# Side-chain requirements of a minibinder against a general stress protein

## The target and its site

The target is a general stress protein from Pseudomonadota, or possibly one domain of it. The site is a short helix rich in nonpolar residues, together with its flanking loops and a nearby stretch from early in the chain.

Target sequence: MSTPHELEEKLWKALKSDRTIFVGLDGEGHARPLTALYEHERGPIWFFTAKDNALVQQLGDGGGRAVANFASKGHDLFACLSGALQVDIDRAVIDRLWNPFVAAWYEGKDDPKLALLRFDADDAEVWENANSMLAGVKMLVGIDPKKDYKDHVAKVDLH

Starting design, an 88-residue minibinder: SEEERRRRVRRLKRQAERLIRKLRRLNEQYLRRYGGGNEEINQAIKRAARLTKWLKKWIEDGRDPDDIERAVDFGKRSIREVERLLRQ

Computed backbone of the complex, before any changes:
Amino acid sequence: MSTPHELEEKLWKALKSDRTIFVGLDGEGHARPLTALYEHERGPIWFFTAKDNALVQQLGDGGGRAVANFASKGHDLFACLSGALQVDIDRAVIDRLWNPFVAAWYEGKDDPKLALLRFDADDAEVWENANSMLAGVKMLVGIDPKKDYKDHVAKVDLH
Amino acid sequence: SEEERRRRVRRLKRQAERLIRKLRRLNEQYLRRYGGGNEEINQAIKRAARLTKWLKKWIEDGRDPDDIERAVDFGKRSIREVERLLRQ
């Protein structure tokens, strides 16, 4: 059985590998699949998208609370992340995260249709399917690991 | 191991080179058959070309082999789409 720290590490690794996550704003009806990119574990999660994407349109300039739901390809890890979502077209981040998958769809990094979303997760609930048993853990995300482990981690067993 | 990593990188580089050559051949076939006049095929070739340009850059930059492999797999799918469109 994974400790909360080990489970958080598995979440970031699974997200790096499988990348697709469903993101929706609180109070909105539907989540949408996006490709998650990040530079550092516990840092912001970024999504390239189009300016005409409904999520971008709904956010406008103000941002909002969002939920991101993830299932790994092997169905052995699931997560629900809560946090703040905003449009943040950061040219330095675009340069660092640019990749063949995004490049295929745009006329370069300066394509006027290109938008970038920033997600700052502040907590998550994570479930692991170990030995055919699904066990869930609540955790704070993006907090100093030394502080997180002592102050903010809770376990939820799901049977 | 370091030896397995080097072998993997060499394999991925060869796969990427084959994708680039195949896209070139498909583009030549397209121009002969359609004269460049089919917008759906134009867009599929453009997507594959942009992808392979950045795949080549990633290989040259020594990016993580896991990332390169995912991009090679995407490149294979993109080229299969061009092939499918050329057979319609």
């Amino acid at each position: 059985m994974s400790t909360p720290h080990e489970l958080e590490e598995k979440l970031w690794k699974a997200l790096k590998s499988d990348r697709t996550i469903f993101v929706g704003l609180d109070g909105e009806g539907h989540a949408r699949p996006l490709t998650a990119l990040y530079e550092h574990e516990r840092g912001p999660i970024w999504f390239f998208t189009a300016k005409d994407n409904a999520l971008v349109q709904q956010l406008g300039d103000g941002g909002g609370r969002a939920v991101a739901n993830f299932a790994s390809k092997g169905h052995d890890l699931f997560a629900c992340l809560s946090g703040a979502l905003q449009v943040d077209i950061d040219r330095a981040v675009i340069d660092r995260l640019w990749n063949p998958f995004v490049a295929a769809w745009y006329e370069g990094k300066d394509d006027p249709k290109l938008a970038l979303l920033r997600f700052d997760a502040d907590d998550a609930e994570v479930w692991e399917n170990a030995n055919s048993m699904l066990a869930g853990v609540k955790m704070l995300v993006g907090i100093d690991p030394k502080k997180d482990y002592k102050d903010h981690v809770a376990k939820v067993d799901l049977h | 191991s370091e030896e397995e990593r080097r072998r993997r990188v060499r394999r991925l580089k060869r796969q990427a080179e084959r994708l680039i050559r195949k896209l070139r051949r498909l583009n030549e076939q397209y121009l002969r058959r359609y004269g460049g006049g089919n917008e759906e095929i134009n867009q599929a070739i453009k997507r594959a070309a942009r992808l392979t340009k950045w795949l080549k850059k990633w290989i040259e930059d020594g990016r993580d082999p896991d990332d390169i492999e995912r991009a090679v797999d995407f490149g294979k799918r993109s080229i299969r789409e061009v092939e499918r469109l050329l057979r319609q």

The binder faces this site with helices 2 and 3. Along helix 2, Arg47, Arg50, Trp54 and Trp58 cover the target segment from Trp98 to Lys109. From helix 3, Ala71 and Phe74 meet target Phe101, while Arg70 lies near target Arg19.

All structures and outcomes described here are a structural model's predictions, unverified by experiment. Each variant is built on and compared with the current lead, the best design so far.

## The facing helices and their margins

The first variant, Ser78Leu, replaces a helix 3 serine that has no lasting contact with the target. By the model, it is more likely to bind than the starting design, and it becomes the current lead. Leu78 only grazes target Ala104, but other binder residues adjust: Trp58 reaches target Phe101, and Phe74 exchanges target Ala104 for Trp105. The gain may come from this repacking or from leucine's greater preference for helices.

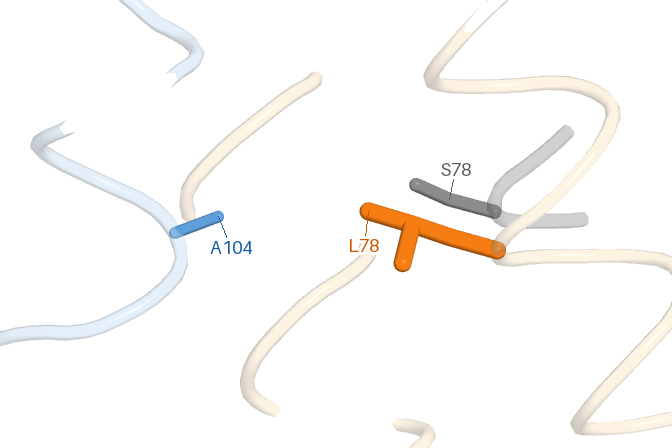
Ser78Leu beside target Ala104, with the old side chain in gray, the new one in orange and the target in blue. In every panel, a dashed line is a polar contact in that particular model; the description keeps to bonds found in a majority of the models.

Leu51Phe+Phe74Arg alters both helices. Leu51, on helix 2, rests against target Pro100, and Phe74, on helix 3, against target Phe101 and Trp105. The model rates this variant far less likely to bind and cannot place it reliably on the target. A charge on the aromatic patch or extra bulk beside the proline could be responsible, but the pairing does not separate them.

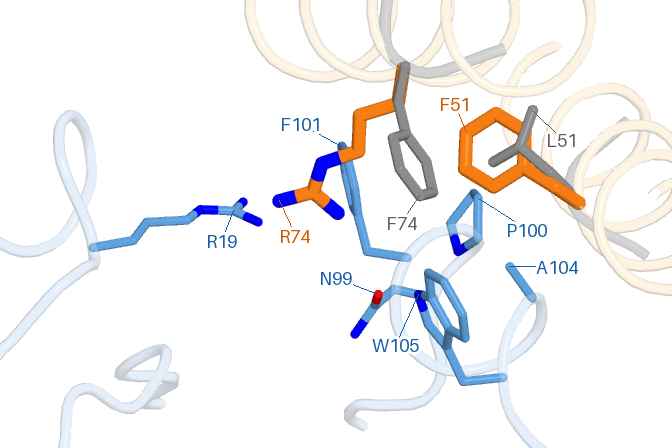
Leu51Phe+Phe74Arg laid onto the earlier design's pose, with target Arg19, Pro100, Phe101, Ala104 and Trp105.

Asn42Arg+Lys46Ala changes two helix 2 residues, neither in steady contact with the target. Binding becomes more likely according to the model, and both substitutions join Leu78 in the current lead. The new side chains do not engage the target either, so contacts do not explain the gain. Greater helix stability is one possibility, and neither substitution can be credited alone.

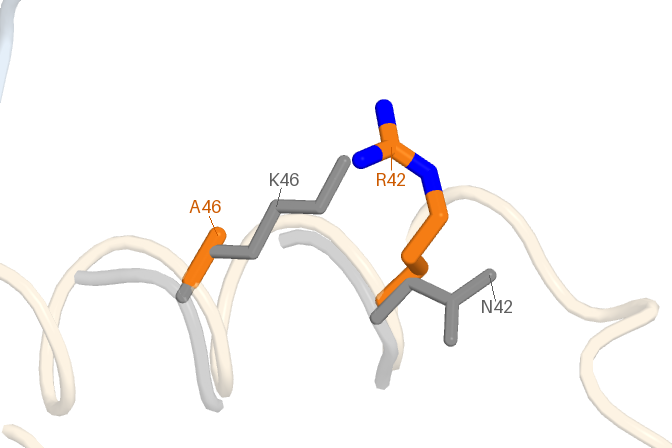
Asn42Arg+Lys46Ala, with no target residue near enough to be drawn.

## The central side chains of helices 2 and 3

Arg50Ala shortens a helix 2 arginine that hydrogen-bonds to the target backbone at Ala103, Ala104 and Tyr106, lies against those alanines and forms a salt bridge with target Glu107. The variant is far less likely to bind, by the model, and no dependable pose emerges. Backbone carbonyls exposed at the end of a helix are good partners for arginine, so Arg50 probably anchors the binder there in a way that a methyl group cannot.

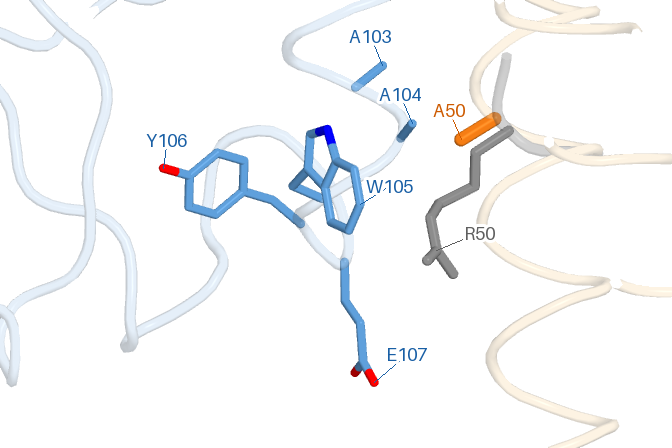
Arg50Ala with target Ala103, Ala104, Trp105, Tyr106 and Glu107.

One turn along helix 2, Trp54Asp replaces an indole that spreads across target Trp98, Pro100, Ala103 and Lys109. The predicted likelihood of binding falls. Asp54 keeps Pro100 and Ala103 and picks up target Asn99, but no longer reaches Trp98 or Lys109. A short, charged side chain apparently covers too little of this broad surface.

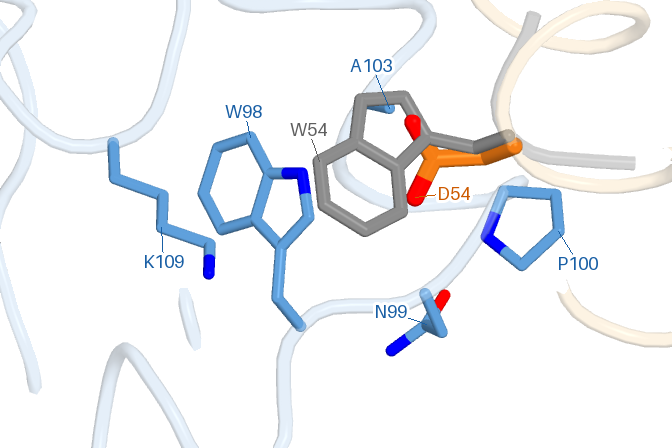
Trp54Asp with target Trp98, Asn99, Pro100, Ala103 and Lys109.

Arg70Met+Phe74Ser acts on helix 3. In the current lead, Arg70 touches target Phe101 and sits near the like charge of target Arg19, while Phe74 meets target Phe101, Ala104 and Trp105. The model judges the pair less likely to bind. Met70 settles against Arg19, and Ser74 retains only Phe101. Lost aromatic packing plausibly outweighs any relief of repulsion, although this variant alone cannot establish that.

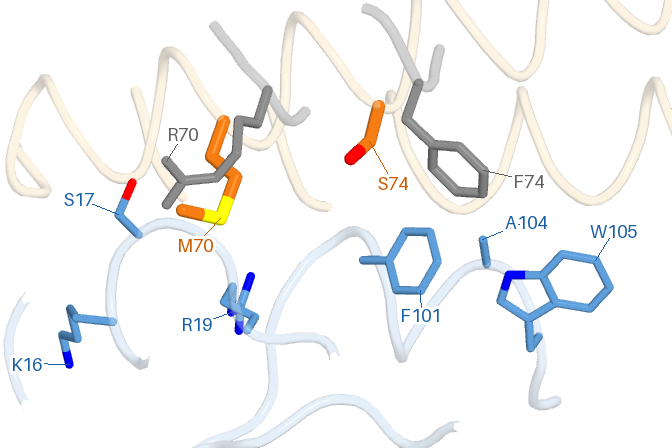
Arg70Met+Phe74Ser with target Arg19, Phe101, Ala104 and Trp105.

Trp54Asn puts a neutral amide in place of the helix 2 tryptophan that spans target Trp98, Pro100, Ala103 and Lys109. In the model, binding is far less likely. Asn54 touches only Pro100 and Ala103, and binder Arg50 stops packing against Ala103. Both small polar replacements thus suggest a need for the large ring. Aspartate may suffer less because its charge complements nearby Lys109, though no salt bridge is seen.

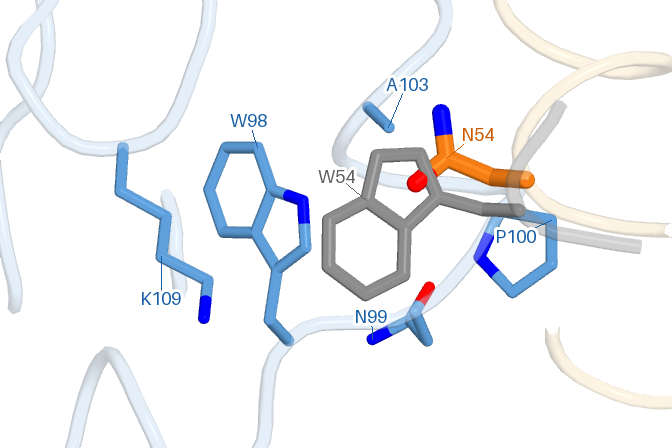
Trp54Asn with target Trp98, Asn99, Pro100, Ala103 and Lys109.

Phe74Trp enlarges the helix 3 ring that lies on target Phe101, Ala104 and Trp105. Although the residue stays aromatic, the model finds the variant far less likely to bind. Trp74 contacts only Phe101. Binder Leu51 gains target Ala104, while binder Arg50 loses its salt bridge to target Glu107. The indole seems to fit this space poorly, disturbing helix 2 as well.

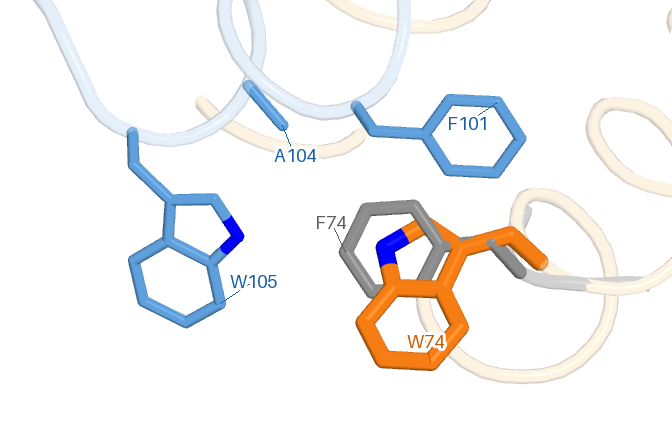
Phe74Trp with target Phe101, Ala104 and Trp105.

Leu51Ser exchanges the helix 2 leucine resting on target Pro100 for a small polar residue. This variant is more likely to bind, by the model, and Ser51 enters the current lead alongside Arg42, Ala46 and Leu78. The serine hydrogen-bonds to the backbone of Pro100, although binder Phe74 loses touch with target Trp105. A short hydroxyl-bearing side chain probably suits this spot because it satisfies a carbonyl that leucine can only cover.

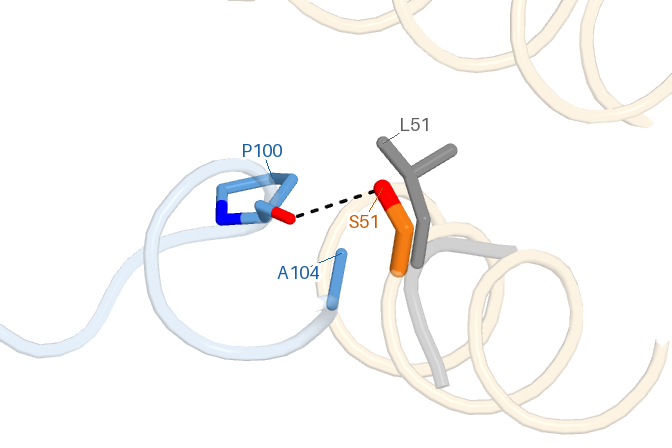
Leu51Ser with target Pro100 and Ala104.

## Helix 3 opposite target Arg19 and Phe101

Arg70Tyr replaces the binder arginine that leans on target Phe101 close to target Arg19. The model makes this variant less likely to bind than the current lead. Tyr70 keeps the Phe101 contact, removes the like charge and adds a hydrogen bond to the backbone of target Ser17. These contacts look favorable and leave the decline unexplained.

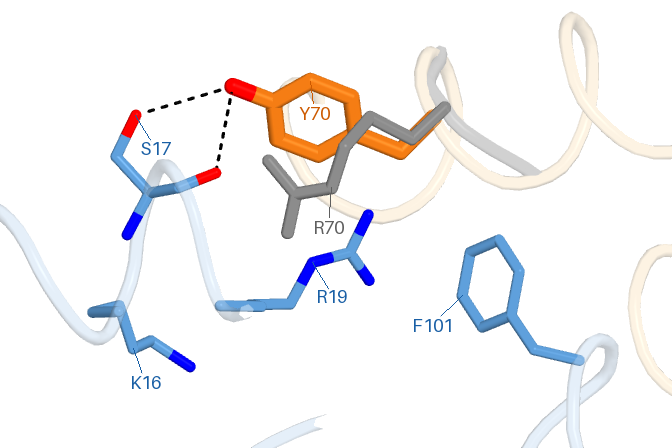
Arg70Tyr with target Lys16, Ser17, Arg19 and Phe101.

Arg70Lys keeps a positive charge at the same position, where arginine adjoins target Phe101 and Arg19. The modelled likelihood of binding is essentially unchanged, and the current lead retains arginine. Lys70 gives up Phe101 and hydrogen-bonds to the backbone of target Ser17, which may amount to an even exchange.

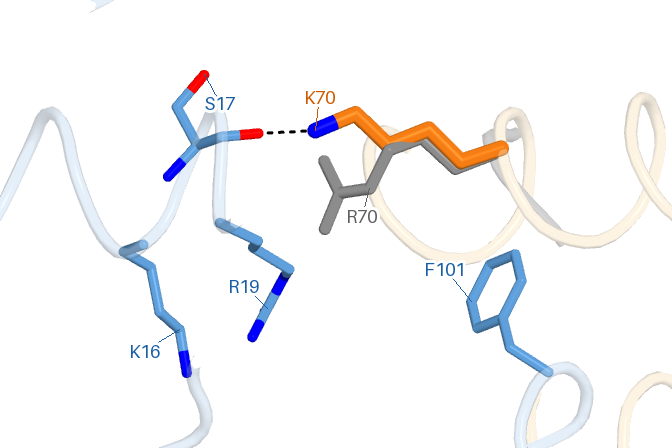
Arg70Lys with target Lys16, Ser17, Arg19 and Phe101.

Asp67Ile+Phe74His combines two helix 3 substitutions. Asp67 has no stable partner on the target, whereas Phe74 now lies against target Pro100, Phe101 and Ala104. Binding is predicted to be far less likely, and the binder's placement becomes uncertain. Histidine is smaller and more polar than phenylalanine and may suit this nonpolar patch poorly. That would agree with the other variants at position 74, but a contribution from Ile67 cannot be excluded.

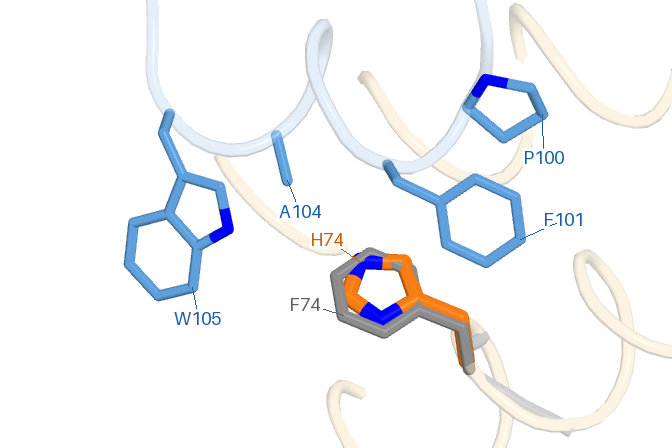
Phe74His, with the variant laid onto the earlier design's pose, beside target Pro100, Phe101, Ala104 and Trp105.

## The ends of the helix 2 contact strip

Trp58Tyr puts a smaller aromatic ring where the binder's tryptophan covers target Asn99, Pro100 and Phe101. By the model, the result is less likely to bind. Tyr58 holds Asn99 and Pro100, but both it and binder Ala71 lose Phe101. The wider indole probably helps the two helices close around that target residue.

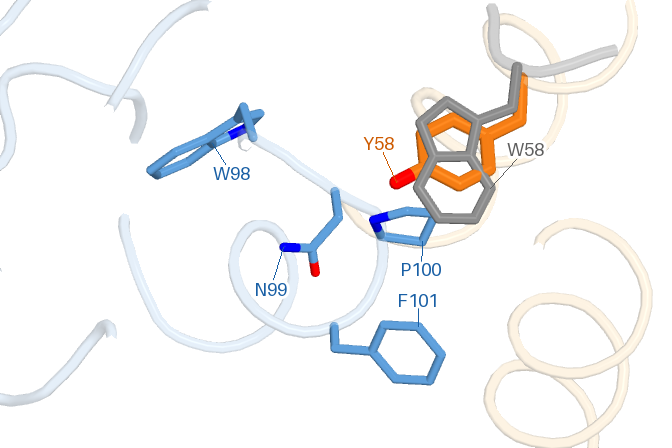
Trp58Tyr with target Trp98, Asn99, Pro100 and Phe101.

At the other end of the strip, Arg47Tyr replaces an arginine lying along target Ala104 and Trp105. The model considers this variant far less likely to bind. The binder adopts a different pose, in which Tyr47 merely brushes target Asn69. Arginine's long, flexible side chain may follow the original surface in a way that a rigid ring cannot, though the altered pose makes a local explanation tentative.

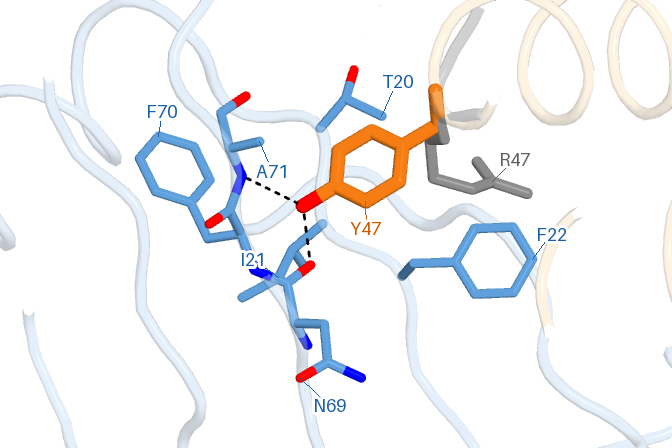
Arg47Tyr, with the old binder laid onto the new pose, near target residues Thr20, Ile21, Phe22, Asn69, Phe70 and Ala71.

## Target Pro100, Phe101 and the charged flanks

Ala71Met lengthens a small helix 3 residue tucked against target Pro100 and Phe101. The predicted chance of binding drops sharply. Met71 touches the same residues, but helix 2 loosens: binder Arg47 leaves target Ala104, and binder Arg50 and Ser51 lose their hydrogen bonds to the target backbone at Ala103 and Pro100, respectively. The added bulk probably acts as a wedge between the proteins.

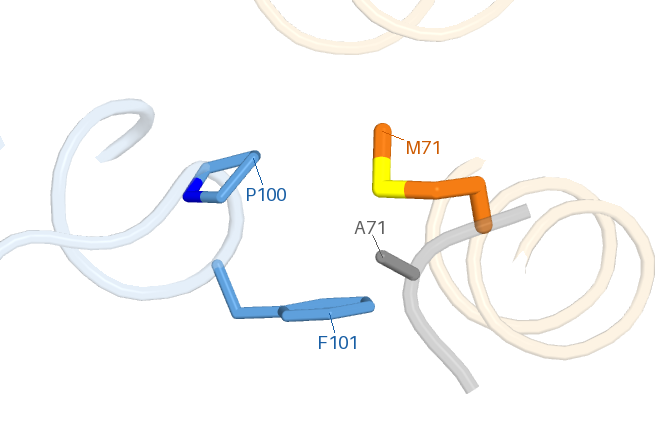
Ala71Met with target Pro100 and Phe101.

Ala71Tyr places an aromatic ring at that same contact with target Pro100 and Phe101. This variant is also less likely to bind in the model, though the loss is smaller than with methionine. Tyr71 lies against target Asn99, Pro100 and Phe101 and hydrogen-bonds to target Arg19. Binder Leu55 gains Pro100, and binder Arg70 touches Arg19 and bonds to the backbone of target Ser17. However, binder Arg50 no longer packs against target Tyr106, nor binder Trp58 against Phe101. The new contacts seem to repay only part of the cost of crowding.

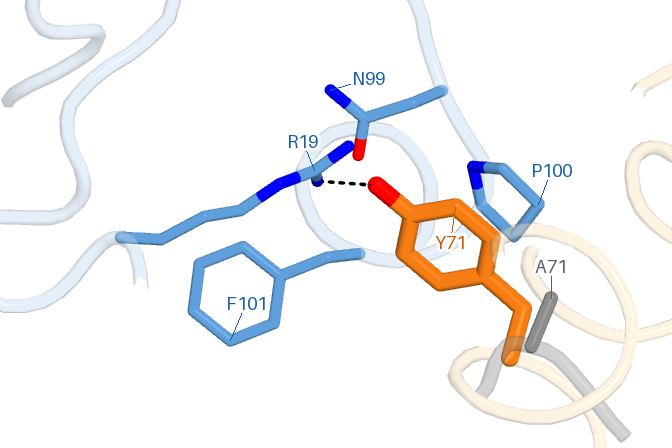
Ala71Tyr with target Arg19, Asn99, Pro100 and Phe101.

Arg70Met, made here on its own, removes the charge from the helix 3 residue that touches target Phe101 near target Arg19. The model finds it about as likely to bind as the current lead, which stays in place. Met70 keeps Phe101, while binder Ala71 loses it. The like charges therefore seem to cost little. The result also points to Phe74Ser as the main liability in Arg70Met+Phe74Ser, although that pair was built on a lead without Ser51.

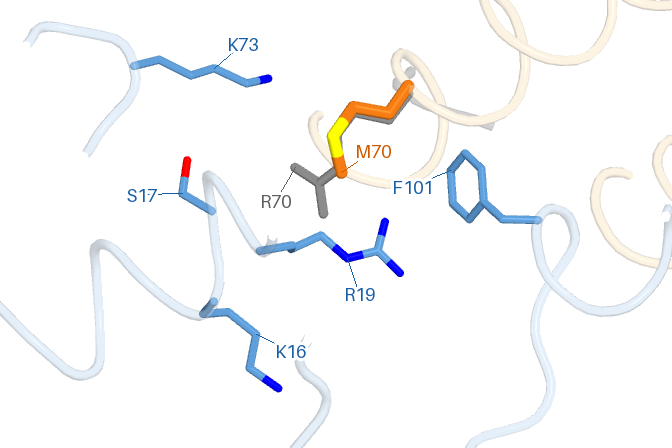
Arg70Met with target Lys16, Ser17, Arg19, Lys73 and Phe101.

Arg50Lys+Asp67Lys introduces a lysine on each helix. Asp67 makes no persistent target contact, whereas Arg50 packs against target Ala103, Ala104 and Tyr106, bonds to their backbone and pairs with target Glu107. By the model, the variant is far less likely to bind, and it has no well-defined pose. Lysine preserves the charge at position 50 but lacks arginine's flat array of hydrogen-bond donors, a plausible cause. The charge reversal at position 67 may also contribute.

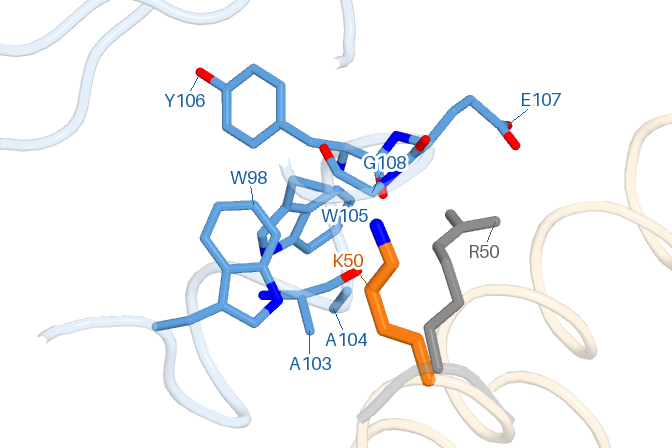
Arg50Lys, with the variant laid onto the earlier design's pose, beside target Ala103, Ala104, Tyr106 and Glu107.

## The whole interface

The best design of the series carries Asn42Arg+Lys46Ala+Leu51Ser+Ser78Leu. The model rates it far more likely to bind than the starting design and predicts its interface with confidence.

Final sequence: SEEERRRRVRRLKRQAERLIRKLRRLNEQYLRRYGGGNEEIRQAIARAARSTKWLKKWIEDGRDPDDIERAVDFGKRLIREVERLLRQ

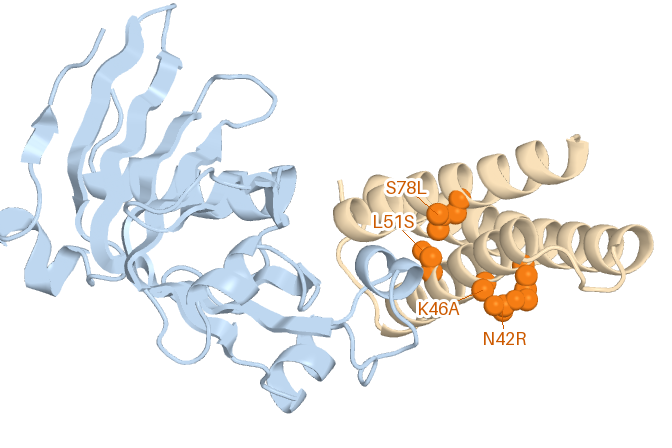
The final complex, with the target in pale blue, the binder in pale orange and the side chains that differ from the start as orange spheres.

The predictions favor a binder that fits closely around target Pro100, Phe101, Ala103 and Ala104 while satisfying the backbone there. Helix 2 carries much of this interface. It is best served by arginine at 47 along target Ala104 and Trp105, arginine at 50 for the target backbone and Glu107, serine at 51 for the backbone of Pro100, and tryptophans at 54 and 58 for broad coverage.

On helix 3, the model prefers a small alanine at 71 and phenylalanine at 74, with leucine at 78 on the margin. Position 70 accepts the flexible side chains of arginine, lysine and methionine about equally, and tyrosine less well. Away from the contact surface, binder Arg42 and Ala46 are favored as a pair.

The predictions argue against replacing the arginines at 47 and 50, shrinking either tryptophan, or adding bulk at 71 or 74. New local contacts are not enough to recommend a substitution, especially when they come at the expense of those made by helix 2.